The binder, an antibody Fv, covered a patch of strands and neighboring loops on a Rieske (2Fe-2S) protein from Actinomycetota. This surface mixed aromatic rings with arginines, histidines and accessible backbone.

Target sequence: MRVSIGSLDDVPADHCVAVADGAAVAVRVDDGVVAFPNRCLHVGGALAGGRVWDGGLTCPNHFWRYRLSDGSHLGGSGSLPSYPTEVTATGEVYVELPDPQRQLSMRERLLAHAREWERGGRG

Starting Fv: VH: EVQLVESGGGLVQPGGSLRLSCAASGFTLSRYPMHWVRQAPGKGLEWVAVVLPLMDYTNYADSVKGRFTISADTSKNTAYLQMNSLRAEDTAVYYCSRATFDTPWSLAYWGQGTLVTVSS VL: DIQMTQSPSSLSASVGDRVTITCRASQDIYDYLAWYQQKPGKAPKLLIYSADKLESGVPSRFSGSRSGTDFTLTISSLQPEDFATYYCQQYDIDRNTLTFGQGTKVEIK

Modelled complex:
């Protein structure tokens, strides 16, 4: 499904922020946005607040790094799936997320109910 | 080229303090996990502590927790180990080490070590 | 806490021999294991990271493998410069701590 995550100007370049009620993280790269699940491959900790430098995202929990261009785990095997993004002519950003019905029960859709656009703390 | 140079080791009495320095060159220290690892004479390696300045993160081995403090001065590209309440069992060569670019918990670069002797 | 059992504590071998050194973890540590070589008076040198990945500049005669909680360093054909002490090192993801094995001294037969 296609989800608005606000303005390009509000997406930082030096860390990732939680978007779509915590379902994803986003970071600005040049005139675009890169988006991933808000979940590290290692024990599933949140990625929000992870620092970005030299083309890589550092997980705030255990400091493993993922390449922004393709989500690949730099120190091992596996990769984060990248979510497709669009930046409109007016600078609005959209992220294509998996269908909630296929991944969550009606109760599990409450992932979005209380959670926030707010950036996670730094660890 | 990446280089790490430890300094500040020496002879100290039990209960005393020392501050070790690890001067880094060839990379920006604040971006990498920096570790201290020690080796008592004729013994194996023992991990001591880690700092990752970018994430404002530190952690310690149980054997030194509460007595040692790891830190970094990013303007000097230098990591430190403040060792307080020293004991004879802290006698060792102390190495600083940097994690790999790819893995934060594998130690790719090592200094030459500095000897700390805790003796009456 | 995770206990690492490295074996053997020492071994004697000849140039050209195949050498294997084992580390066993008391619980699952995934692929969070590294191998180091240390020569007398020198700092350790990283050989293998993430259980089976060869560090840049390390000769291909060195390899690492994992079977469950058992990790093996193999030197396929021992060379004169390989006589040293070898350490495994695990990462405890739950505590964010490192632990080294006790080491294996490889000596000339």
């Amino acid at each position: 499904m296609r989800v608005s995550i606000g303005s390009l100007d509000d997406v930082p370049a030096d860390h990732c922020v939680a978007v779509a009620d915590g379902a994803a993280v986003a970071v600005r790269v040049d005139d675009g946005v890169v988006a991933f699940p808000n979940r590290c491959l290692h024990v599933g900790g949140a990625l929000a607040g992870g620092r970005v430098w030299d083309g890589g995202l550092t997980c705030p929990n255990h400091f493993w790094r993922y390449r922004l261009s393709d989500g690949s785990h730099l120190g091992g095997s596996g990769s984060l799936p990248s979510y497709p993004t669009e930046v409109t002519a007016t600078g609005e950003v959209y992220v294509e997320l998996p269908d909630p019905q296929r991944q969550l029960s009606m109760r599990e859709r409450l992932l979005a109910h209380a959670r926030e656009w707010e950036r996670g703390g730094r660890g | 080229e990446v280089q790490l140079v430890e300094s500040g080791g020496g002879l100290v009495q039990p209960g005393g303090s020392l501050r070790l320095s690890c001067a880094a060159s060839g990379f920006t220290l604040s971006r990498y996990p920096m570790h201290w690892v020690r080796q008592a004479p004729g013994k194996g390696l023992e991990w001591v502590a880690v700092v990752l300045p970018l994430m404002d993160y530190t952690n310690y081995a149980d054997s030194v927790k509460g007595r040692f403090t790891i830190s970094a001065d990013t303007s000097k590209n230098t990591a430190y180990l403040q060792m307080n309440s020293l004991r004879a069992e802290d006698t060792a060569v102390y190495y600083c080490s940097r994690a790999t670019f790819d893995t934060p918990w594998s130690l790719a670069y090592w200094g030459q070590g500095t000897l700390v002797t805790v003796s009456s | 806490d995770i206990q690492m059992t490295q074996s053997p504590s020492s071994l004697s071998a000849s140039v050209g021999d195949r050498v294997t050194i084992t580390c066993r973890a008391s619980q699952d540590i995934y692929d969070y294991l590294a191998w180091y070589q240390q020569k007398p008076g020198k700092a350790p040198k990283l050989l293998i990271y993430s259980a089976d990945k060869l560090e840049s500049g390390v000769p291909s005669r060195f390899s690492g493998s994992r079977s469950g909680t058992d990790f093996t360093l193999t030197i396929s054909s021992l060379q004169p410069e390989d006589f040293a002490t070898y350490y495994c090192q695990q990462y405890d993801i739950d505590r964010n701590t490192l632990t080294f094995g006790q080491g294996t001294k490889v000596e000339i037969k």

Nothing was tested at the bench, so all structures and binding effects here are model predictions. HC and LC mark the binder's heavy and light chains, each numbered sequentially rather than by an antibody scheme. The parent sequence means the best design up to that point.

## Candidate 1

K to L at LC position 53, with I to L at LC position 93, was logged as having essentially no predicted effect on binding. In CDR-L2, LC K53 had rested against target G76, whereas leucine found no stable partner. In CDR-L3, LC L93 kept the packing and backbone hydrogen bond with target H62 and also reached target V43. The pose shifted, trading contacts elsewhere, and the parent sequence was retained.

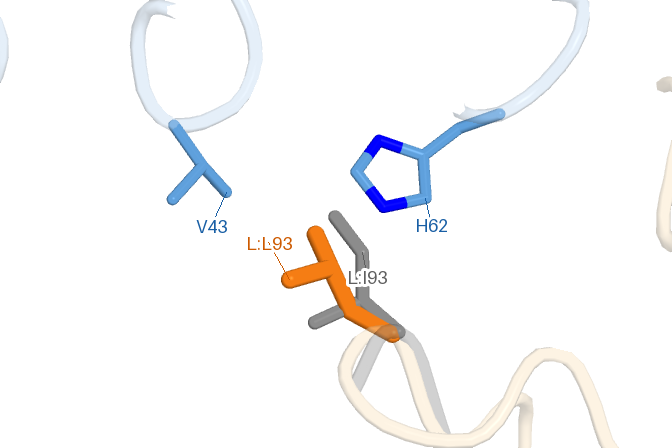
I to L at LC position 93 near target V43 and H62, with the old binder laid onto the new pose (old side chain gray, new orange, target blue). These views use one predicted model apiece and draw its polar contacts as dashes; only those that persist from model to model count as bonds in the text.

## Candidate 2

When I to Y was introduced at LC position 93, predicted binding held steady. Tyrosine lay against target V43 instead of H62, but the backbone hydrogen bond to H62 survived. A main-chain bond can tolerate different side chains, which may explain the indifference. The substitution was not kept.

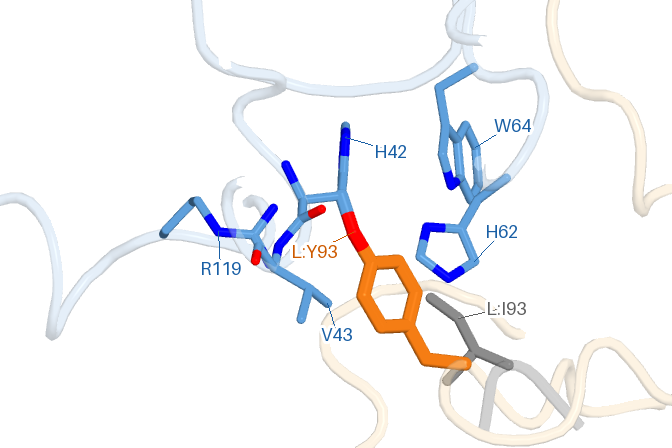
I to Y at LC position 93, with target H42, V43, H62 and W64.

## Candidate 3

With R to L at HC position 31 and Y to M at HC position 57, predicted affinity slipped. HC R31 in CDR-H1 had lain against target W53, and HC Y57 in CDR-H2 against target F63. The variant could not be placed reliably. Both substitutions removed a flat group suited to an aromatic neighbor, but neither could be blamed alone, and both were dropped.

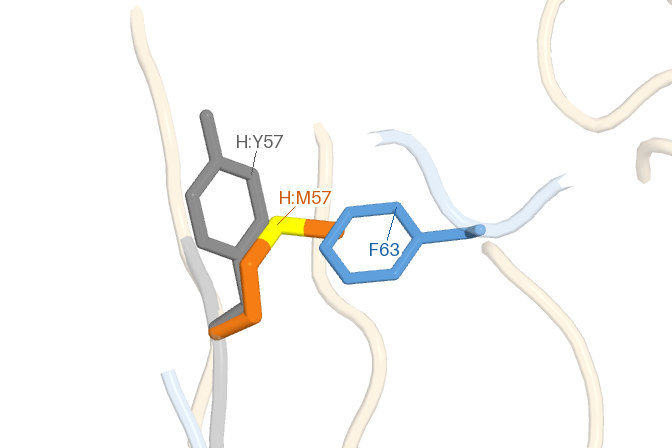
Y to M at HC position 57 beside target F63, with the variant laid onto the earlier pose.

## Candidate 4

The pairing of Y to F at HC position 32 and L to F at HC position 52 tended to leave modelled binding alone. HC F32 met target W53 as tyrosine had, suggesting that this contact needed no hydroxyl. In CDR-H2, HC F52 kept leucine's contact with target F63 and extended to target T58. The broader contact brought the pair no net gain, so the parent sequence stood.

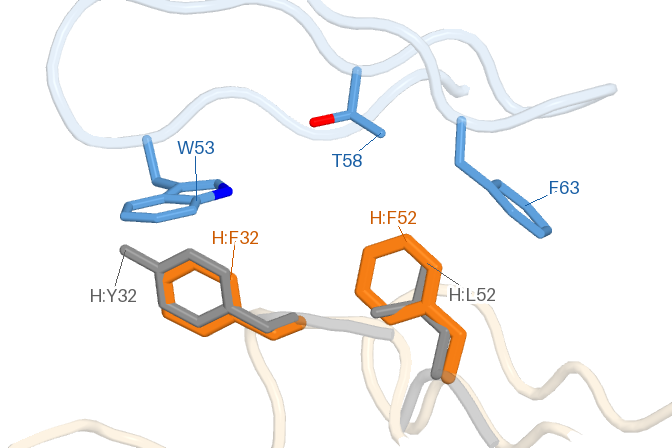
L to F at HC position 52 and Y to F at HC position 32, with target W53, T58 and F63.

## Candidate 5

The variant with Y to F at LC position 49 paralleled the parent sequence in predicted binding. This framework position had no persistent target contact with either ring, so the hydroxyl probably contributed little. Tyrosine stayed.

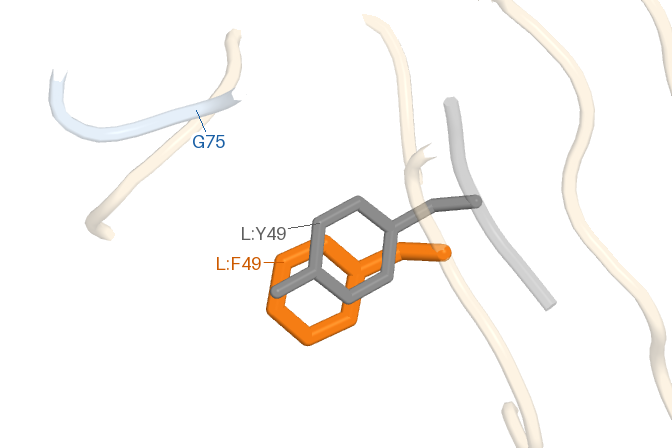
Y to F at LC position 49, with target G75.

## Candidate 6

For M to F at HC position 55 with F to L at HC position 101, the computed effect on binding was favorable. HC M55 in CDR-H2 had touched target R51, P60 and F63. Phenylalanine kept these and added target T58 and C59, plausibly because a rigid ring filled the site more completely. In CDR-H3, HC L101 kept the contact with target R65 but gave up the one with W53. HC Y32 also left target W53, and HC T103 left target W64. Although their contributions could not be separated, both substitutions entered the parent sequence.

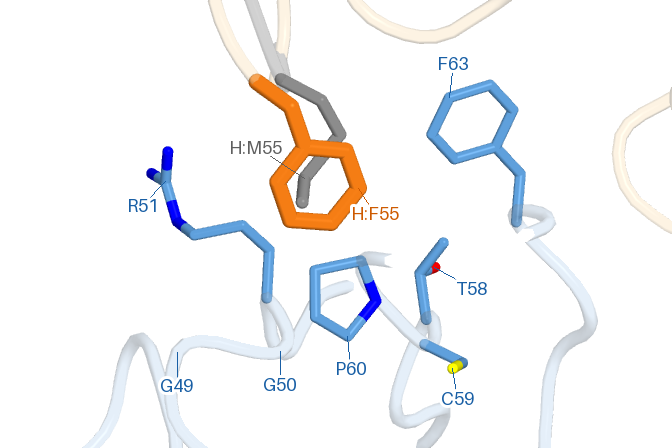
M to F at HC position 55, among target R51, T58, C59, P60 and F63.

## Candidate 7

Introducing F to W at HC position 55 and I to K at LC position 93 gave far looser predicted binding. No dependable pose emerged. Tryptophan may have been too large for the site around target P60 and F63. Lysine, meanwhile, brought a charge to where isoleucine had nestled against target H42, V43 and H62. Either could have been responsible, and neither was kept.

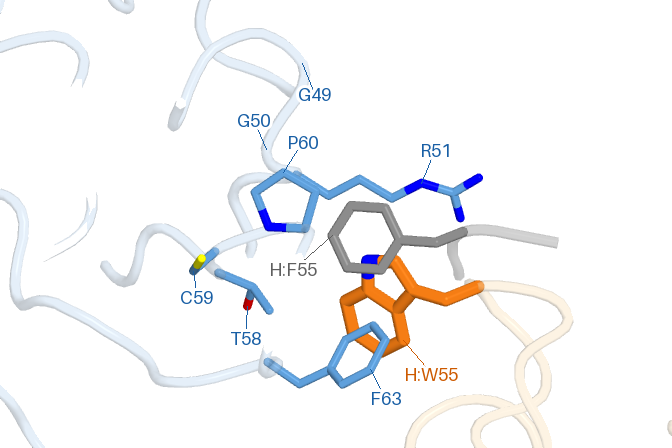
F to W at HC position 55, with target R51, T58, C59, P60 and F63.

## Candidate 8

Where L to W was made at HC position 52, modelled affinity fell sharply. Leucine had sat against target F63, but the tryptophan variant had no convincing placement. Since phenylalanine had fitted here in candidate 4, the likely problem was the size of the indole rather than aromaticity. The substitution was discarded.

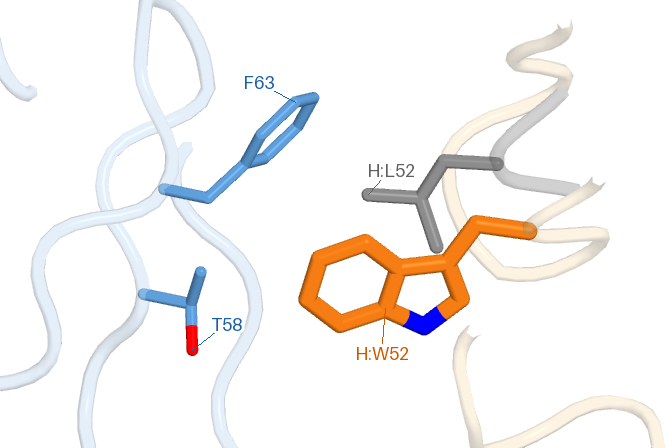
L to W at HC position 52, with target T58 and F63.

## Candidate 9

Y to H at LC position 32 left predicted binding about where it was. The CDR-L1 tyrosine had leaned on target W64, which the smaller histidine only grazed. That packing therefore seemed to carry little weight. The parent sequence was unchanged.

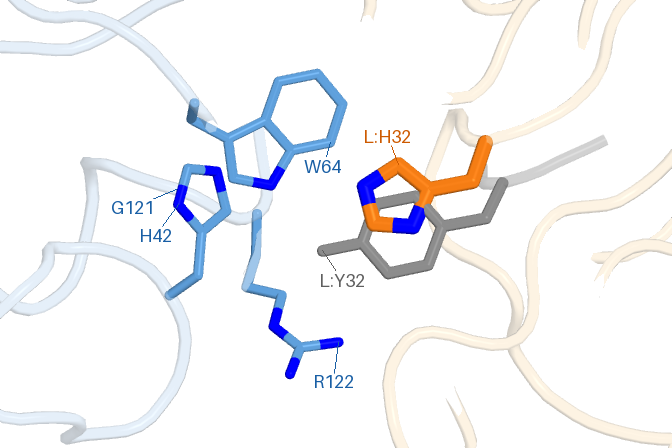
Y to H at LC position 32, with target H42 and W64.

## Candidate 10

The variant with F to K at HC position 55 greatly underperformed the parent sequence in predicted binding. Its pose was uncertain. A flexible, charged chain had replaced the ring lying across target T58, C59, P60 and F63, and it may also have been repelled by target R51. Phenylalanine was retained.

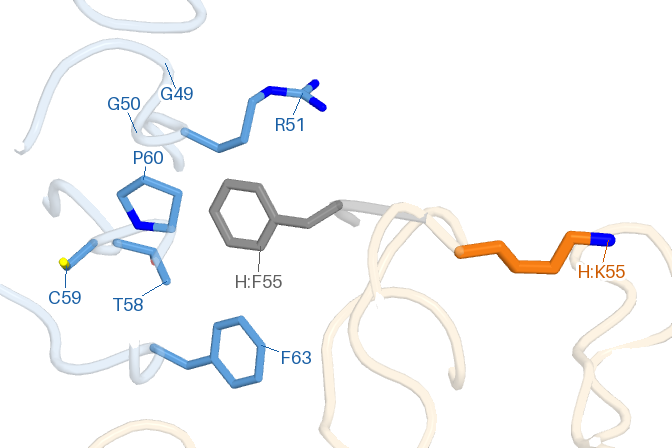
F to K at HC position 55 near target R51, P60 and F63, with the variant laid onto the earlier pose.

## Candidate 11

R to H at HC position 31, with L to I at HC position 54, registered as favorable for predicted binding. HC H31 lay against target W53 as arginine had. In CDR-H2, HC I54 preserved leucine's packing and backbone hydrogen bond with target R51. The partners were the same, so the contacts did not explain the gain. Both substitutions were carried forward.

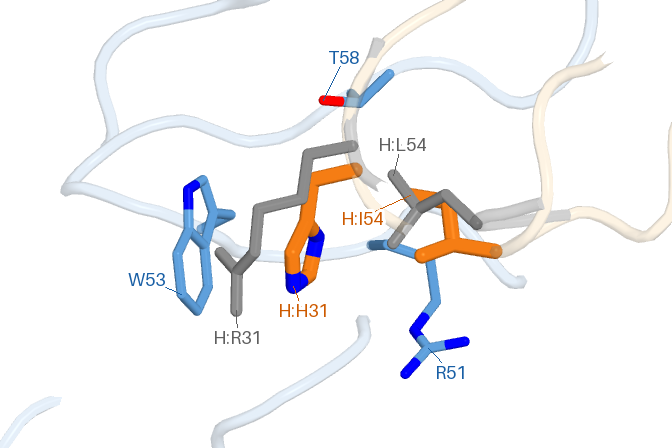
L to I at HC position 54 and R to H at HC position 31, with target R51, W53 and T58.

## Candidate 12

Once L to P at HC position 52 and I to V at HC position 54 were introduced, computed binding became much looser. No trustworthy pose remained to show what became of their contacts with target F63 and R51. Proline restricts the backbone and may have distorted CDR-H2, while valine offered less packing surface. The pair was dropped with the cause unresolved.

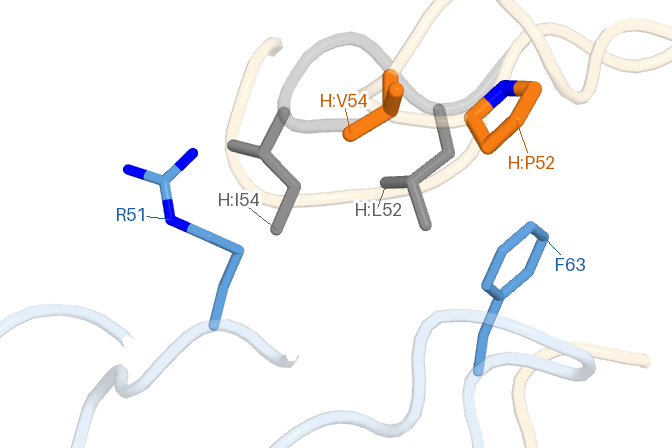
I to V at HC position 54 and L to P at HC position 52 near target R51 and F63, with the variant laid onto the earlier pose.

## Candidate 13

With D to E at HC position 102 and Y to R at LC position 91, predicted affinity dropped steeply. HC E102 in CDR-H3 still touched target L74 but lacked aspartate's salt bridge to target R65. LC R91 in CDR-L3 exchanged tyrosine's packing on target W64 for a hydrogen bond to the target H62 backbone. The pose moved, and HC W105 lost its own bond to that backbone, perhaps displaced by the arginine. HC P104 also left target W64. Neither substitution was kept.

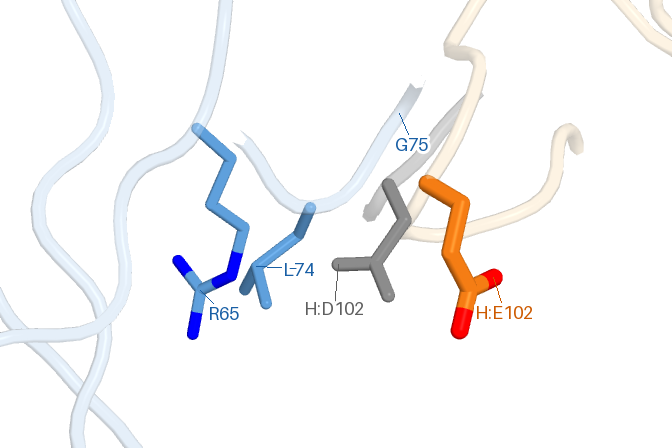
D to E at HC position 102, with target R65, L74 and G75.

## Candidate 14

L to F at HC position 52, made alone, improved modelled binding. The ring again added target T58 to leucine's contact with F63, and HC I54 now reached target W53. HC D102 lost its salt bridge to target R65, suggesting that the bridge was dispensable. The neutral result in candidate 4 may have reflected the accompanying substitution or the different neighbors, since HC F55 and I54 were absent then. This became the parent sequence.

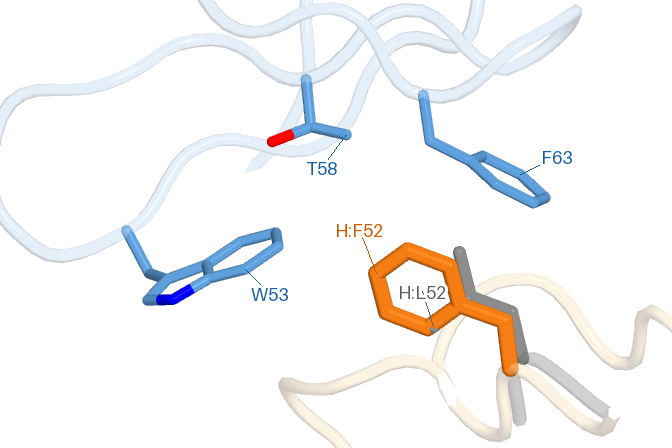
L to F at HC position 52, with target W53, T58 and F63.

## Candidate 15

The variant with Y to L at HC position 57 and S to W at LC position 50 fell far short of the parent sequence in predicted binding. HC L57 still met target F63. LC S50 in CDR-L2 had no lasting contact by then, whereas tryptophan pressed against target W64, H73 and G75 and hydrogen-bonded to the G75 backbone. However, HC W105 lost its hold on target H62 and F63, and LC N96 lost its bond to the target N61 backbone. New contacts at the edge apparently came at the expense of central ones, and both substitutions were dropped.

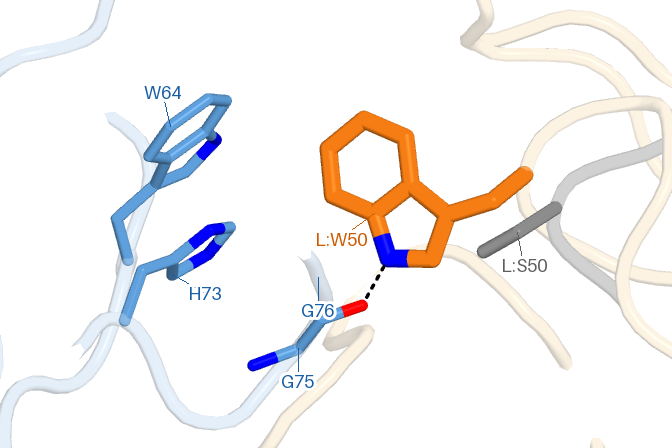
S to W at LC position 50, with target W64, H73, G75 and G76.

## The resulting design

Candidate 14 was the best overall, with a confidently modelled interface and far better predicted binding than the start. It carried HC H31, F52, I54, F55 and L101, with the LC unchanged.

Final Fv: VH: EVQLVESGGGLVQPGGSLRLSCAASGFTLSHYPMHWVRQAPGKGLEWVAVVFPIFDYTNYADSVKGRFTISADTSKNTAYLQMNSLRAEDTAVYYCSRATLDTPWSLAYWGQGTLVTVSS VL: DIQMTQSPSSLSASVGDRVTITCRASQDIYDYLAWYQQKPGKAPKLLIYSADKLESGVPSRFSGSRSGTDFTLTISSLQPEDFATYYCQQYDIDRNTLTFGQGTKVEIK

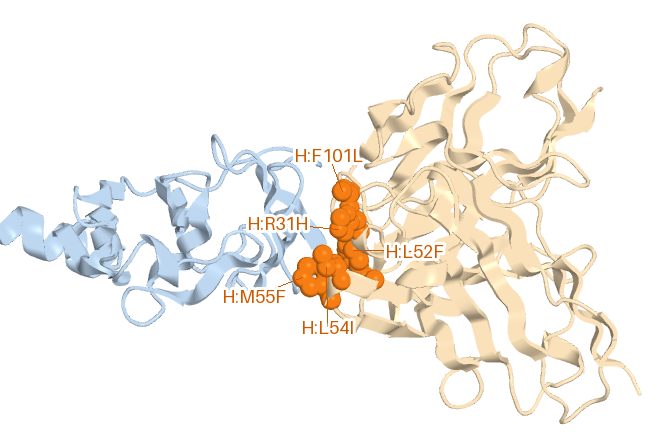
The final complex, with the target pale blue, the binder pale orange and side chains that differ from the start as orange spheres.

## What the predictions favored

The predictions favored hydrophobic packing around target F63, supplied by HC F52, F55, Y57, P104 and W105. Phenylalanine suited HC positions 52 and 55, where it also reached target T58. Beside them, a branched aliphatic residue at HC position 54 met target R51 and W53, while HC H31 and L101 also covered W53.

The favored designs kept hydrogen bonds from HC W105 and LC I93 to the target H62 backbone, and from LC N96 to that of target N61. LC position 93 accepted isoleucine, leucine or tyrosine, and modest changes at LC positions 32 and 49 mattered little.

The clearest things to avoid were tryptophan at HC position 52 and lysine at HC position 55. Tryptophan at HC position 55 or LC position 50, proline at HC position 52, positive charge at LC positions 91 or 93, and loss of the HC Y57 ring were also suspect, though each was seen only alongside another substitution.